Side-chain replacements in a nanobody against cysteinyl-tRNA synthetase

The target was cysteinyl-tRNA synthetase from Planctomycetia, possibly a single domain of it.

Target sequence: MTTITEGALAFDFPEGWHAAKYDKWIFYLNHFQNVFGGAKGVDILAINPNRHLWLIEVKDYRARPRQKARQLVEEVAIKVRDSLAGLAAARLRATDSDEVKMANRALSCRDMKVVLHLEQPIKPTRLHPIEDVSKLIQKLKQLLRAIDFHPRVTNRSEGNQFGWEVREV

Starting nanobody, numbered sequentially rather than by an antibody scheme: QVQLQESGGGLVQAGGSLRLSCAASGSVGSIYLMGWYRQAPGKLRELVAAIRDKGSIVYADSVKGRFTISRDNAKNTVYLQMNSLKAEDTAVYYCNALIGTFYDSFEYWGQGTQVTVSS

A model of the two together, with the target as the first chain:
Amino acid sequence: MTTITEGALAFDFPEGWHAAKYDKWIFYLNHFQNVFGGAKGVDILAINPNRHLWLIEVKDYRARPRQKARQLVEEVAIKVRDSLAGLAAARLRATDSDEVKMANRALSCRDMKVVLHLEQPIKPTRLHPIEDVSKLIQKLKQLLRAIDFHPRVTNRSEGNQFGWEVREV
Amino acid sequence: QVQLQESGGGLVQAGGSLRLSCAASGSVGSIYLMGWYRQAPGKLRELVAAIRDKGSIVYADSVKGRFTISRDNAKNTVYLQMNSLKAEDTAVYYCNALIGTFYDSFEYWGQGTQVTVSS
Repeated sequence: MTTITEGALAFDFPEGWHAAKYDKWIFYLNHFQNVFGGAKGVDILAINPNRHLWLIEVKDYRARPRQKARQLVEEVAIKVRDSLAGLAAARLRATDSDEVKMANRALSCRDMKVVLHLEQPIKPTRLHPIEDVSKLIQKLKQLLRAIDFHPRVTNRSEGNQFGWEVREV
Repeated sequence: QVQLQESGGGLVQAGGSLRLSCAASGSVGSIYLMGWYRQAPGKLRELVAAIRDKGSIVYADSVKGRFTISRDNAKNTVYLQMNSLKAEDTAVYYCNALIGTFYDSFEYWGQGTQVTVSS
């Protein structure tokens, strides 16, 4: 079992999965973290035993709500695209053996799956509203059609839909 | 549980030096990655430097040649030697650590230490 923490959440992946915190790779930190104010990777990469690559973005609006009504979907889509570009680059240019191995595994997968793990505000307001999940999925599908035609939005309450469990830390 | 304790911040004149320390305590185990981030008022937090358990190092372009990161594995401590300090280095500096391995990691943050560079 592999555990990755992201903020107040822990993602528990069963045996046979390979998961890593992508935004902490040396390759990512060198080339993507501080460059041009924007392009960022997803939080977690995971590969299941059936060689599906899961690109997982985590948004936890319970503890640190966003200040602006930003287009969340566009941010997720950019992070997914930048992560795929970063994996392609890391496969060829990363010097860390773990990162090269994970990039090779990711790019040899049979399919790509995008998940937005979204924890909604406890006390929603005009500035921090509850997001309409059905509309988020529709917009993600439009932006990510070439990558994943069926992107998913989930939370802790939906249980083990994808093969991993999520708990509070 | 793991706690990160920063020290070494303070007020310094431009051109001066400071050395930050961050010690990890508790059920530390293996420390995969340690590093420093900083945040100035009204700005996003940015990476300053990070060092892997295997010795790989990253520096932000803005600090290359002036700052040196190092770690003492016996003490579970990371250091940031900051030389030739500039006014734009003024920020709260946060220690960050990933405990575990590449595949099984727990992230921790320190509370931050203020660095103020006067002209």

All structures and binding outcomes below were predicted by computation, and none was measured.

1. Serine 56 in CDR2 was changed to leucine. The replacement was judged inconsequential for predicted binding, and the starting design remained the reference, the best design so far. Serine had only grazed target Ile26, whereas leucine lay against both Ile26 and Asp96. The added contact brought no evident advantage.

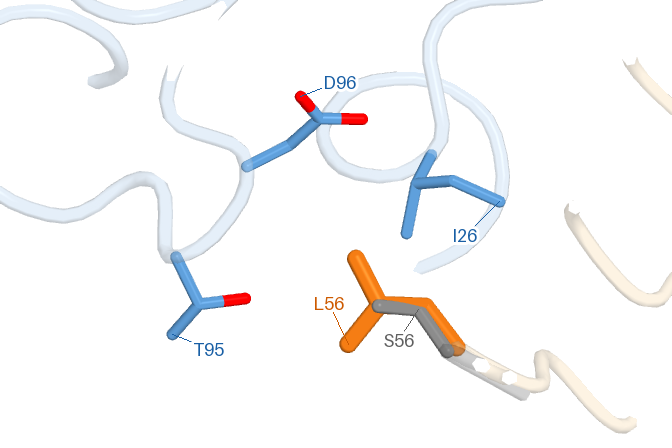
Serine 56 to leucine near target Ile26, Thr95 and Asp96, with the old side chain gray, the new one orange and target residues blue. In every panel, a dashed line is a polar contact in that particular model; only those that persist from model to model count as bonds in the text.

2. Serine 56 to leucine was combined with two CDR3 replacements, tyrosine 103 to glutamate and phenylalanine 106 to tyrosine. Stronger binding was predicted, and this design became the reference. Tyr103 had rested on target His18; glutamate kept that contact, added a hydrogen bond to it and reached target Met102. Tyr106 covered target Thr3 and Thr5 as phenylalanine had, Leu56 touched target Asp96, and binder Lys54 gained a salt bridge to target Asp98. Since Leu56 alone had been neutral, the CDR3 changes probably mattered, but their shares could not be separated.

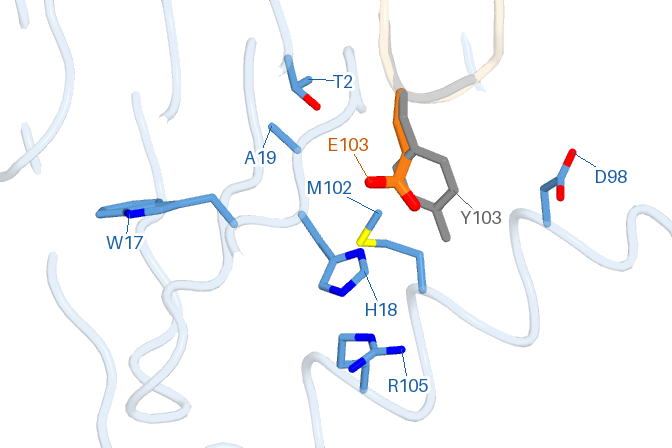
Tyrosine 103 to glutamate, with target residues including His18, Met102 and Arg105.

3. Arginine 52 in CDR2 was changed to valine. Predicted affinity was severely compromised, and the reference stood. Arginine had leaned on target Ile26 and formed a salt bridge with target Asp96, but the valine design could not be placed reliably on the target. A short, nonpolar side chain may have left that carboxylate without a needed partner.

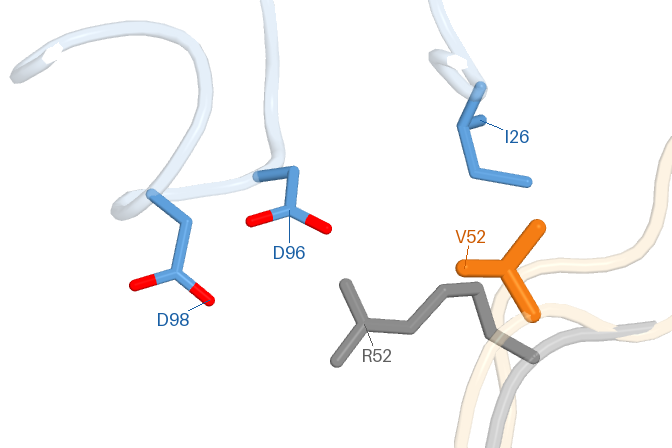
Arginine 52 to valine, laid onto the earlier design's pose beside target Ile26, Asp96 and Asp98.

4. Three CDR3 replacements were made: leucine 98 to tyrosine, phenylalanine 102 to leucine and aspartate 104 to serine. The set was rated highly detrimental to predicted binding and was dropped. Tyr98 still met target Lys21 and Lys24. Leu102 kept most of the ring's neighbors but lost target Met102, and Ser104 touched target Thr2 without aspartate's hydrogen bond to the Thr3 backbone. Binder Glu107 also lost its salt bridge to target Lys21, and Leu47 its backbone hydrogen bond to target Asn34. The damage could not be assigned to one replacement.

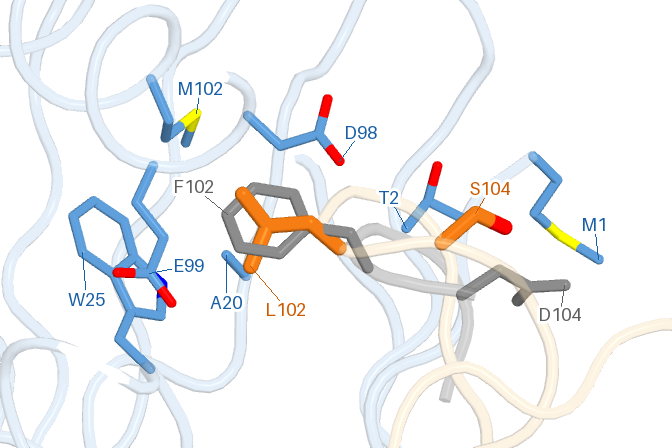
Phenylalanine 102 to leucine and aspartate 104 to serine, with target residues including Thr2, Trp25 and Met102.

5. Valine 58 in CDR2 became threonine, while in CDR3 glutamate 103 became glutamine and serine 105 became threonine. This design was expected to bind more weakly than the reference and was set aside. Valine had nestled against Ile26, Leu29 and Asn30 on a target helix; the more polar threonine hydrogen-bonded to Asn30 but lost Ile26. Gln103 kept the bond to target His18 while trading Met102 for Ala19, and Thr105 preserved the backbone pairing with target Thr3 and Thr5. Lost hydrophobic contact was one plausible cause.

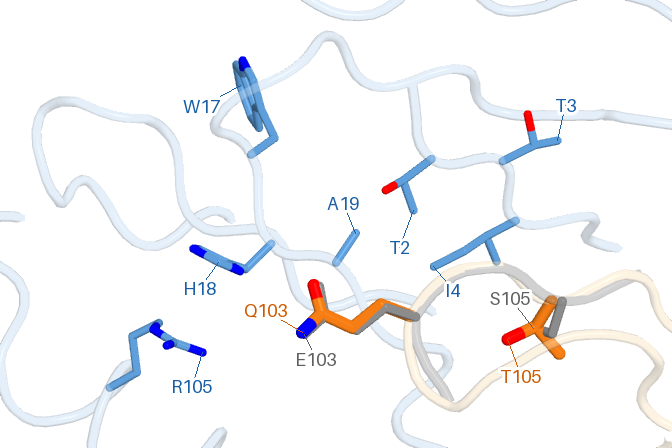
Glutamate 103 to glutamine and serine 105 to threonine, with target residues including Thr3, His18 and Ala19.

6. Leucine 56 was returned to serine, together with phenylalanine 102 to leucine and serine 105 to threonine. Predicted affinity was compromised, so the reference was kept. Ser56 touched target Ile26 instead of Asp96, and Thr105 kept its backbone bonds while adding contact with target Lys21. Binder Leu33 parted from target Lys24, and Leu102 again fell short of target Met102. This suggested that the larger aromatic ring filled its site better, although position 102 was never changed alone.

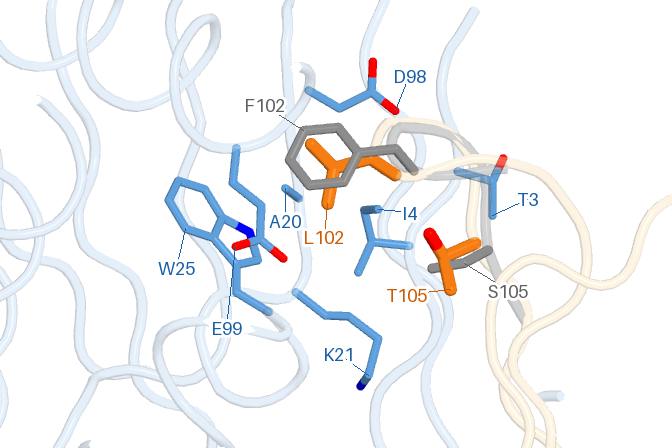
Phenylalanine 102 to leucine and serine 105 to threonine, with target residues including Thr3, Lys21 and Trp25.

7. Tyrosine 106 in CDR3 was changed to aspartate. This was judged highly detrimental to predicted binding and was not retained. The ring had lain across Thr3 and Thr5 on a target strand, whereas aspartate only brushed target Lys101. Binder Leu33 lost target Lys24, and Lys54 lost its salt bridge to target Asp98. A small, charged group apparently could not replace the broad surface of phenylalanine or tyrosine.

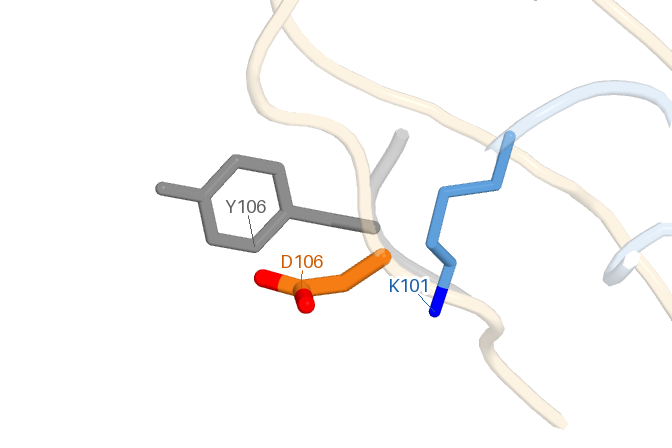
Tyrosine 106 to aspartate near target Lys101, with the old binder laid onto the new pose.

8. Lysine 54 in CDR2 became asparagine, valine 58 became tyrosine and serine 105 became leucine. Much weaker binding was expected, and the reference was unchanged. The nanobody adopted a different pose. Asn54 lacked the salt bridge to target Asp98, Tyr58 met target Ile26 and Thr95 but left Leu29 and Asn30, and Leu105 no longer paired with the target strand. Lost charge or added bulk could each have caused the shift.

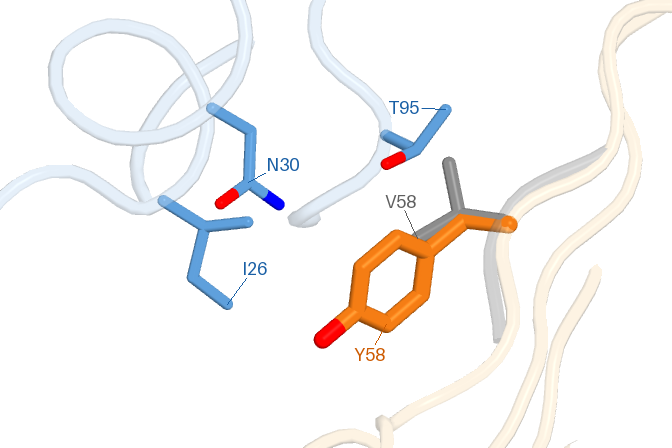
Valine 58 to tyrosine near target Ile26, Asn30 and Thr95, with the old binder laid onto the new pose.

9. Arginine 52 was changed to asparagine. Predicted affinity improved, and this design became the reference. Asparagine stayed against target Ile26 and replaced the salt bridge to target Asp96 with a hydrogen bond. Binder Tyr32 and Lys54 also gained contacts with Asp96, though Glu107 lost some packing against target Lys21. Taken with the valine result, this implied that position 52 needed a hydrogen-bond donor rather than a positive charge.

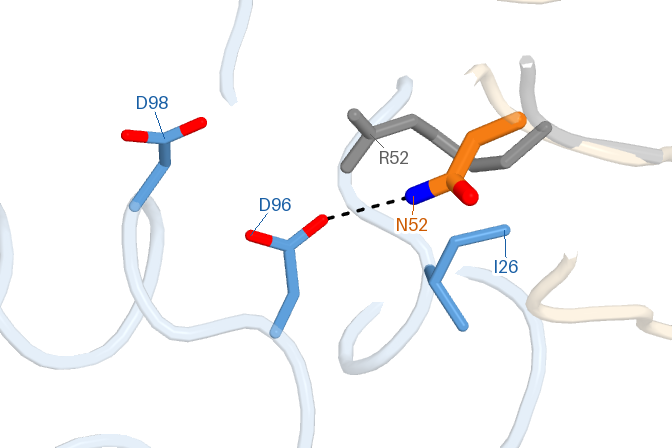
Arginine 52 to asparagine beside target Ile26, Asp96 and Asp98.

10. In CDR3, glutamate 103 became aspartate, aspartate 104 became glutamate and serine 105 became lysine. The combination was rated highly detrimental to predicted binding and was discarded. Glu103 had bonded to target His18 and, in this reference, formed a salt bridge with target Arg105; the shorter aspartate made neither interaction. Glu104 touched target Thr3 but lost the hydrogen bond to its backbone, while Lys105 kept the strand pairing. Hydrogen bonds from binder Tyr32 to target Asp96 and from Tyr106 to target Arg167 also vanished. Both acids kept their charge, so their reach may have mattered.

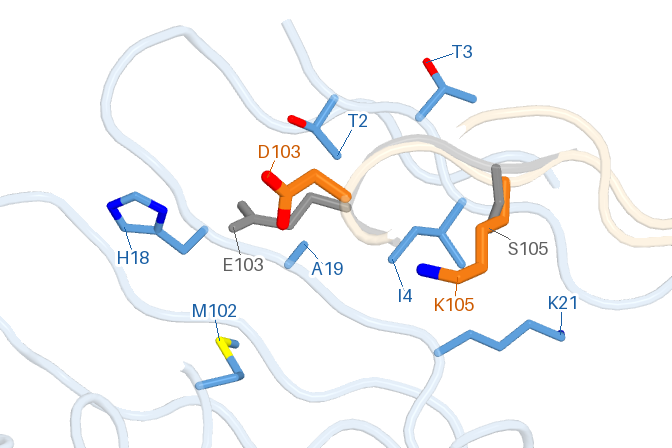
Glutamate 103 to aspartate and serine 105 to lysine, with target residues including Thr3, His18 and Met102.

11. Aspartate 53 in CDR2 was changed to serine. Binding was expected to be on par with the reference, which was retained. Neither side chain engaged the target consistently, which probably explained the tolerance. A new hydrogen bond from binder Lys54 to target Ser97 made no appreciable difference.

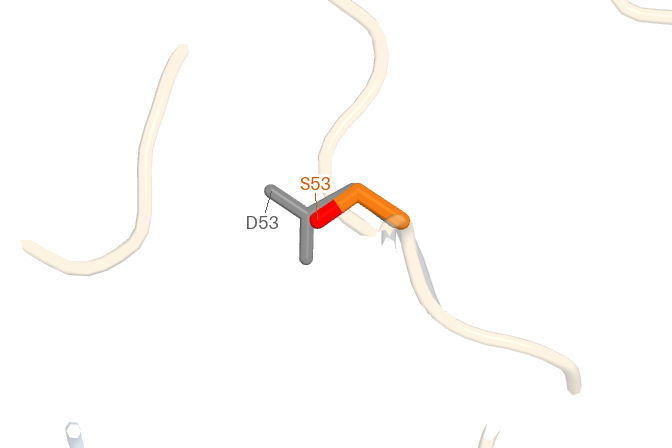
Aspartate 53 to serine, with no target residue near enough to be drawn.

12. Serine 105 was changed to asparagine. Predicted affinity improved, and the replacement was carried into a new reference. Serine had formed backbone hydrogen bonds with target Thr3 and Thr5, whereas asparagine kept only the Thr3 pairing. The contacts did not explain the gain.

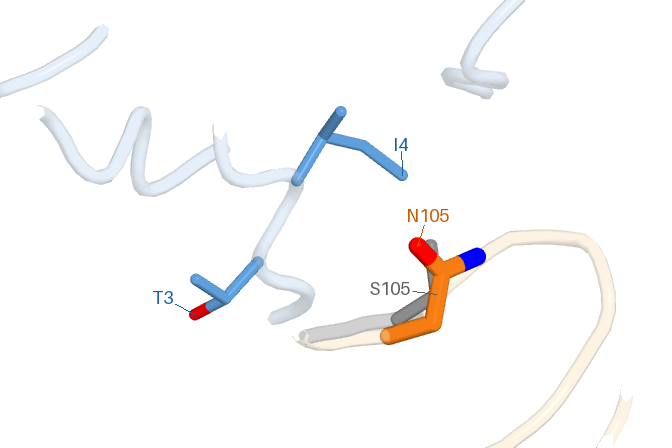
Serine 105 to asparagine beside target Thr3 and Ile4.

13. Leucine 33 in CDR1 became tyrosine, while in CDR3 asparagine 96 became isoleucine and leucine 98 became proline. These were judged highly detrimental to predicted binding, and the reference stood. All three original residues had converged on target Lys24, the leucines flanking it and asparagine hydrogen-bonding to it. No dependable pose emerged afterward. Crowding, loss of the polar partner or proline's backbone constraint could each have contributed.

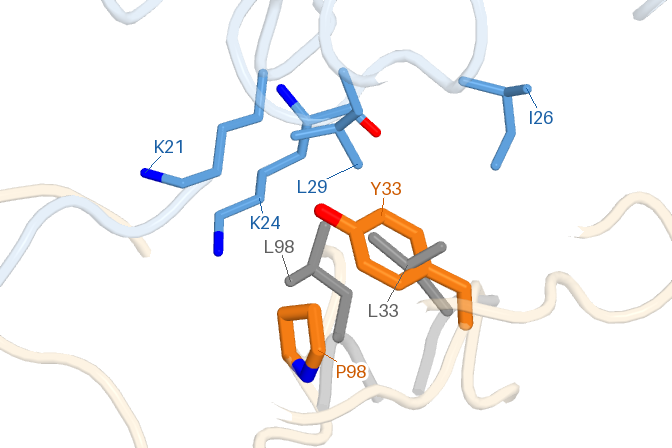
Leucine 33 to tyrosine and leucine 98 to proline, laid onto the earlier design's pose near target Lys21, Lys24, Ile26 and Leu29.

14. In CDR2, lysine 54 became glycine and leucine 56 became glutamate, while glutamate 107 in CDR3 became tyrosine. Far weaker binding was predicted, and the design was rejected. Lys54 had formed salt bridges with target Asp96 and Asp98, Glu107 had done so with target Lys21 and Lys24, and Leu56 had rested on target Ile26 and Asp96. The new design had no reliable placement, plausibly because it removed both sets of charge pairs and put an acid near Asp96.

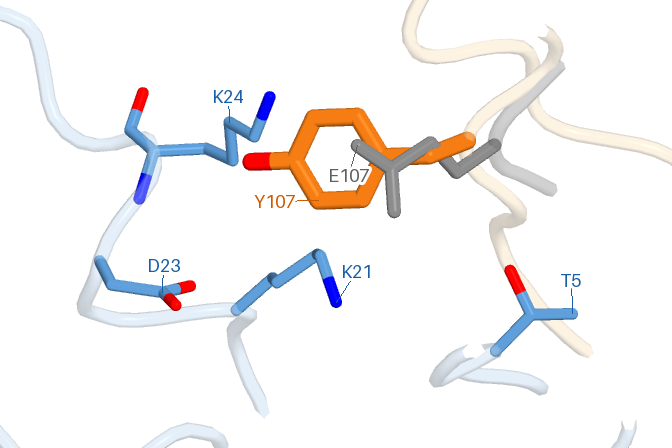
Glutamate 107 to tyrosine, laid onto the earlier design's pose near target Thr5, Lys21, Asp23 and Lys24.

15. Asparagine 96 was changed to glutamine. Predicted affinity was severely compromised, and the reference was kept. Asparagine had hydrogen-bonded to target Lys24, but with glutamine the complex could not be modeled with confidence. Since the amide was unchanged, one extra methylene presumably upset a closely fitted site.

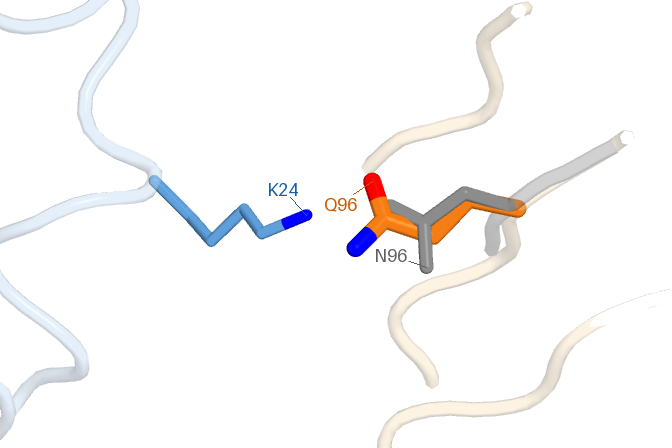
Asparagine 96 to glutamine, laid onto the earlier design's pose beside target Lys24.

The best design overall was design 12, which carried Asn52, Leu56, Glu103, Asn105 and Tyr106. Its interface was modeled with confidence, and its predicted binding far exceeded that of the starting nanobody.

Final sequence: QVQLQESGGGLVQAGGSLRLSCAASGSVGSIYLMGWYRQAPGKLRELVAAINDKGLIVYADSVKGRFTISRDNAKNTVYLQMNSLKAEDTAVYYCNALIGTFEDNYEYWGQGTQVTVSS

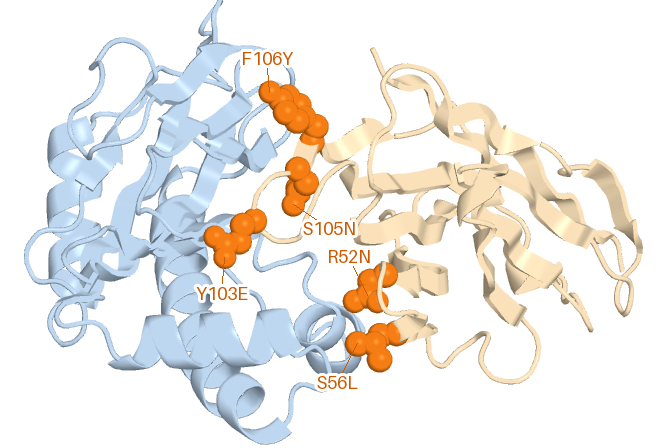
The final complex, with the target pale blue, the binder pale orange and side chains that differ from the start as orange spheres.

For this target, the predictions favored enclosing its Lys24 with binder Leu33, Tyr37, Leu98 and, specifically, asparagine at 96, with Glu107 bridging target Lys21 and Lys24. Near target Asp96 and Asp98, they favored a hydrogen-bond donor at binder position 52, preferably asparagine, and lysine at 54. Along the target strand bearing Thr3 and Thr5, they favored backbone pairing, asparagine at 105 and an aromatic ring at 106.

With less certainty, because these positions changed only in combinations, they favored compact, hydrophobic Val58 against the target helix, Phe102 between target Trp25 and Met102, Glu103 reaching target His18, and Asp104 bonding to the target backbone. Binder positions 53 and 56 each tolerated a replacement. The predictions argued against valine at 52, glutamine at 96, aspartate at 106, and combinations that removed the charge pairs or rebuilt the site around target Lys24.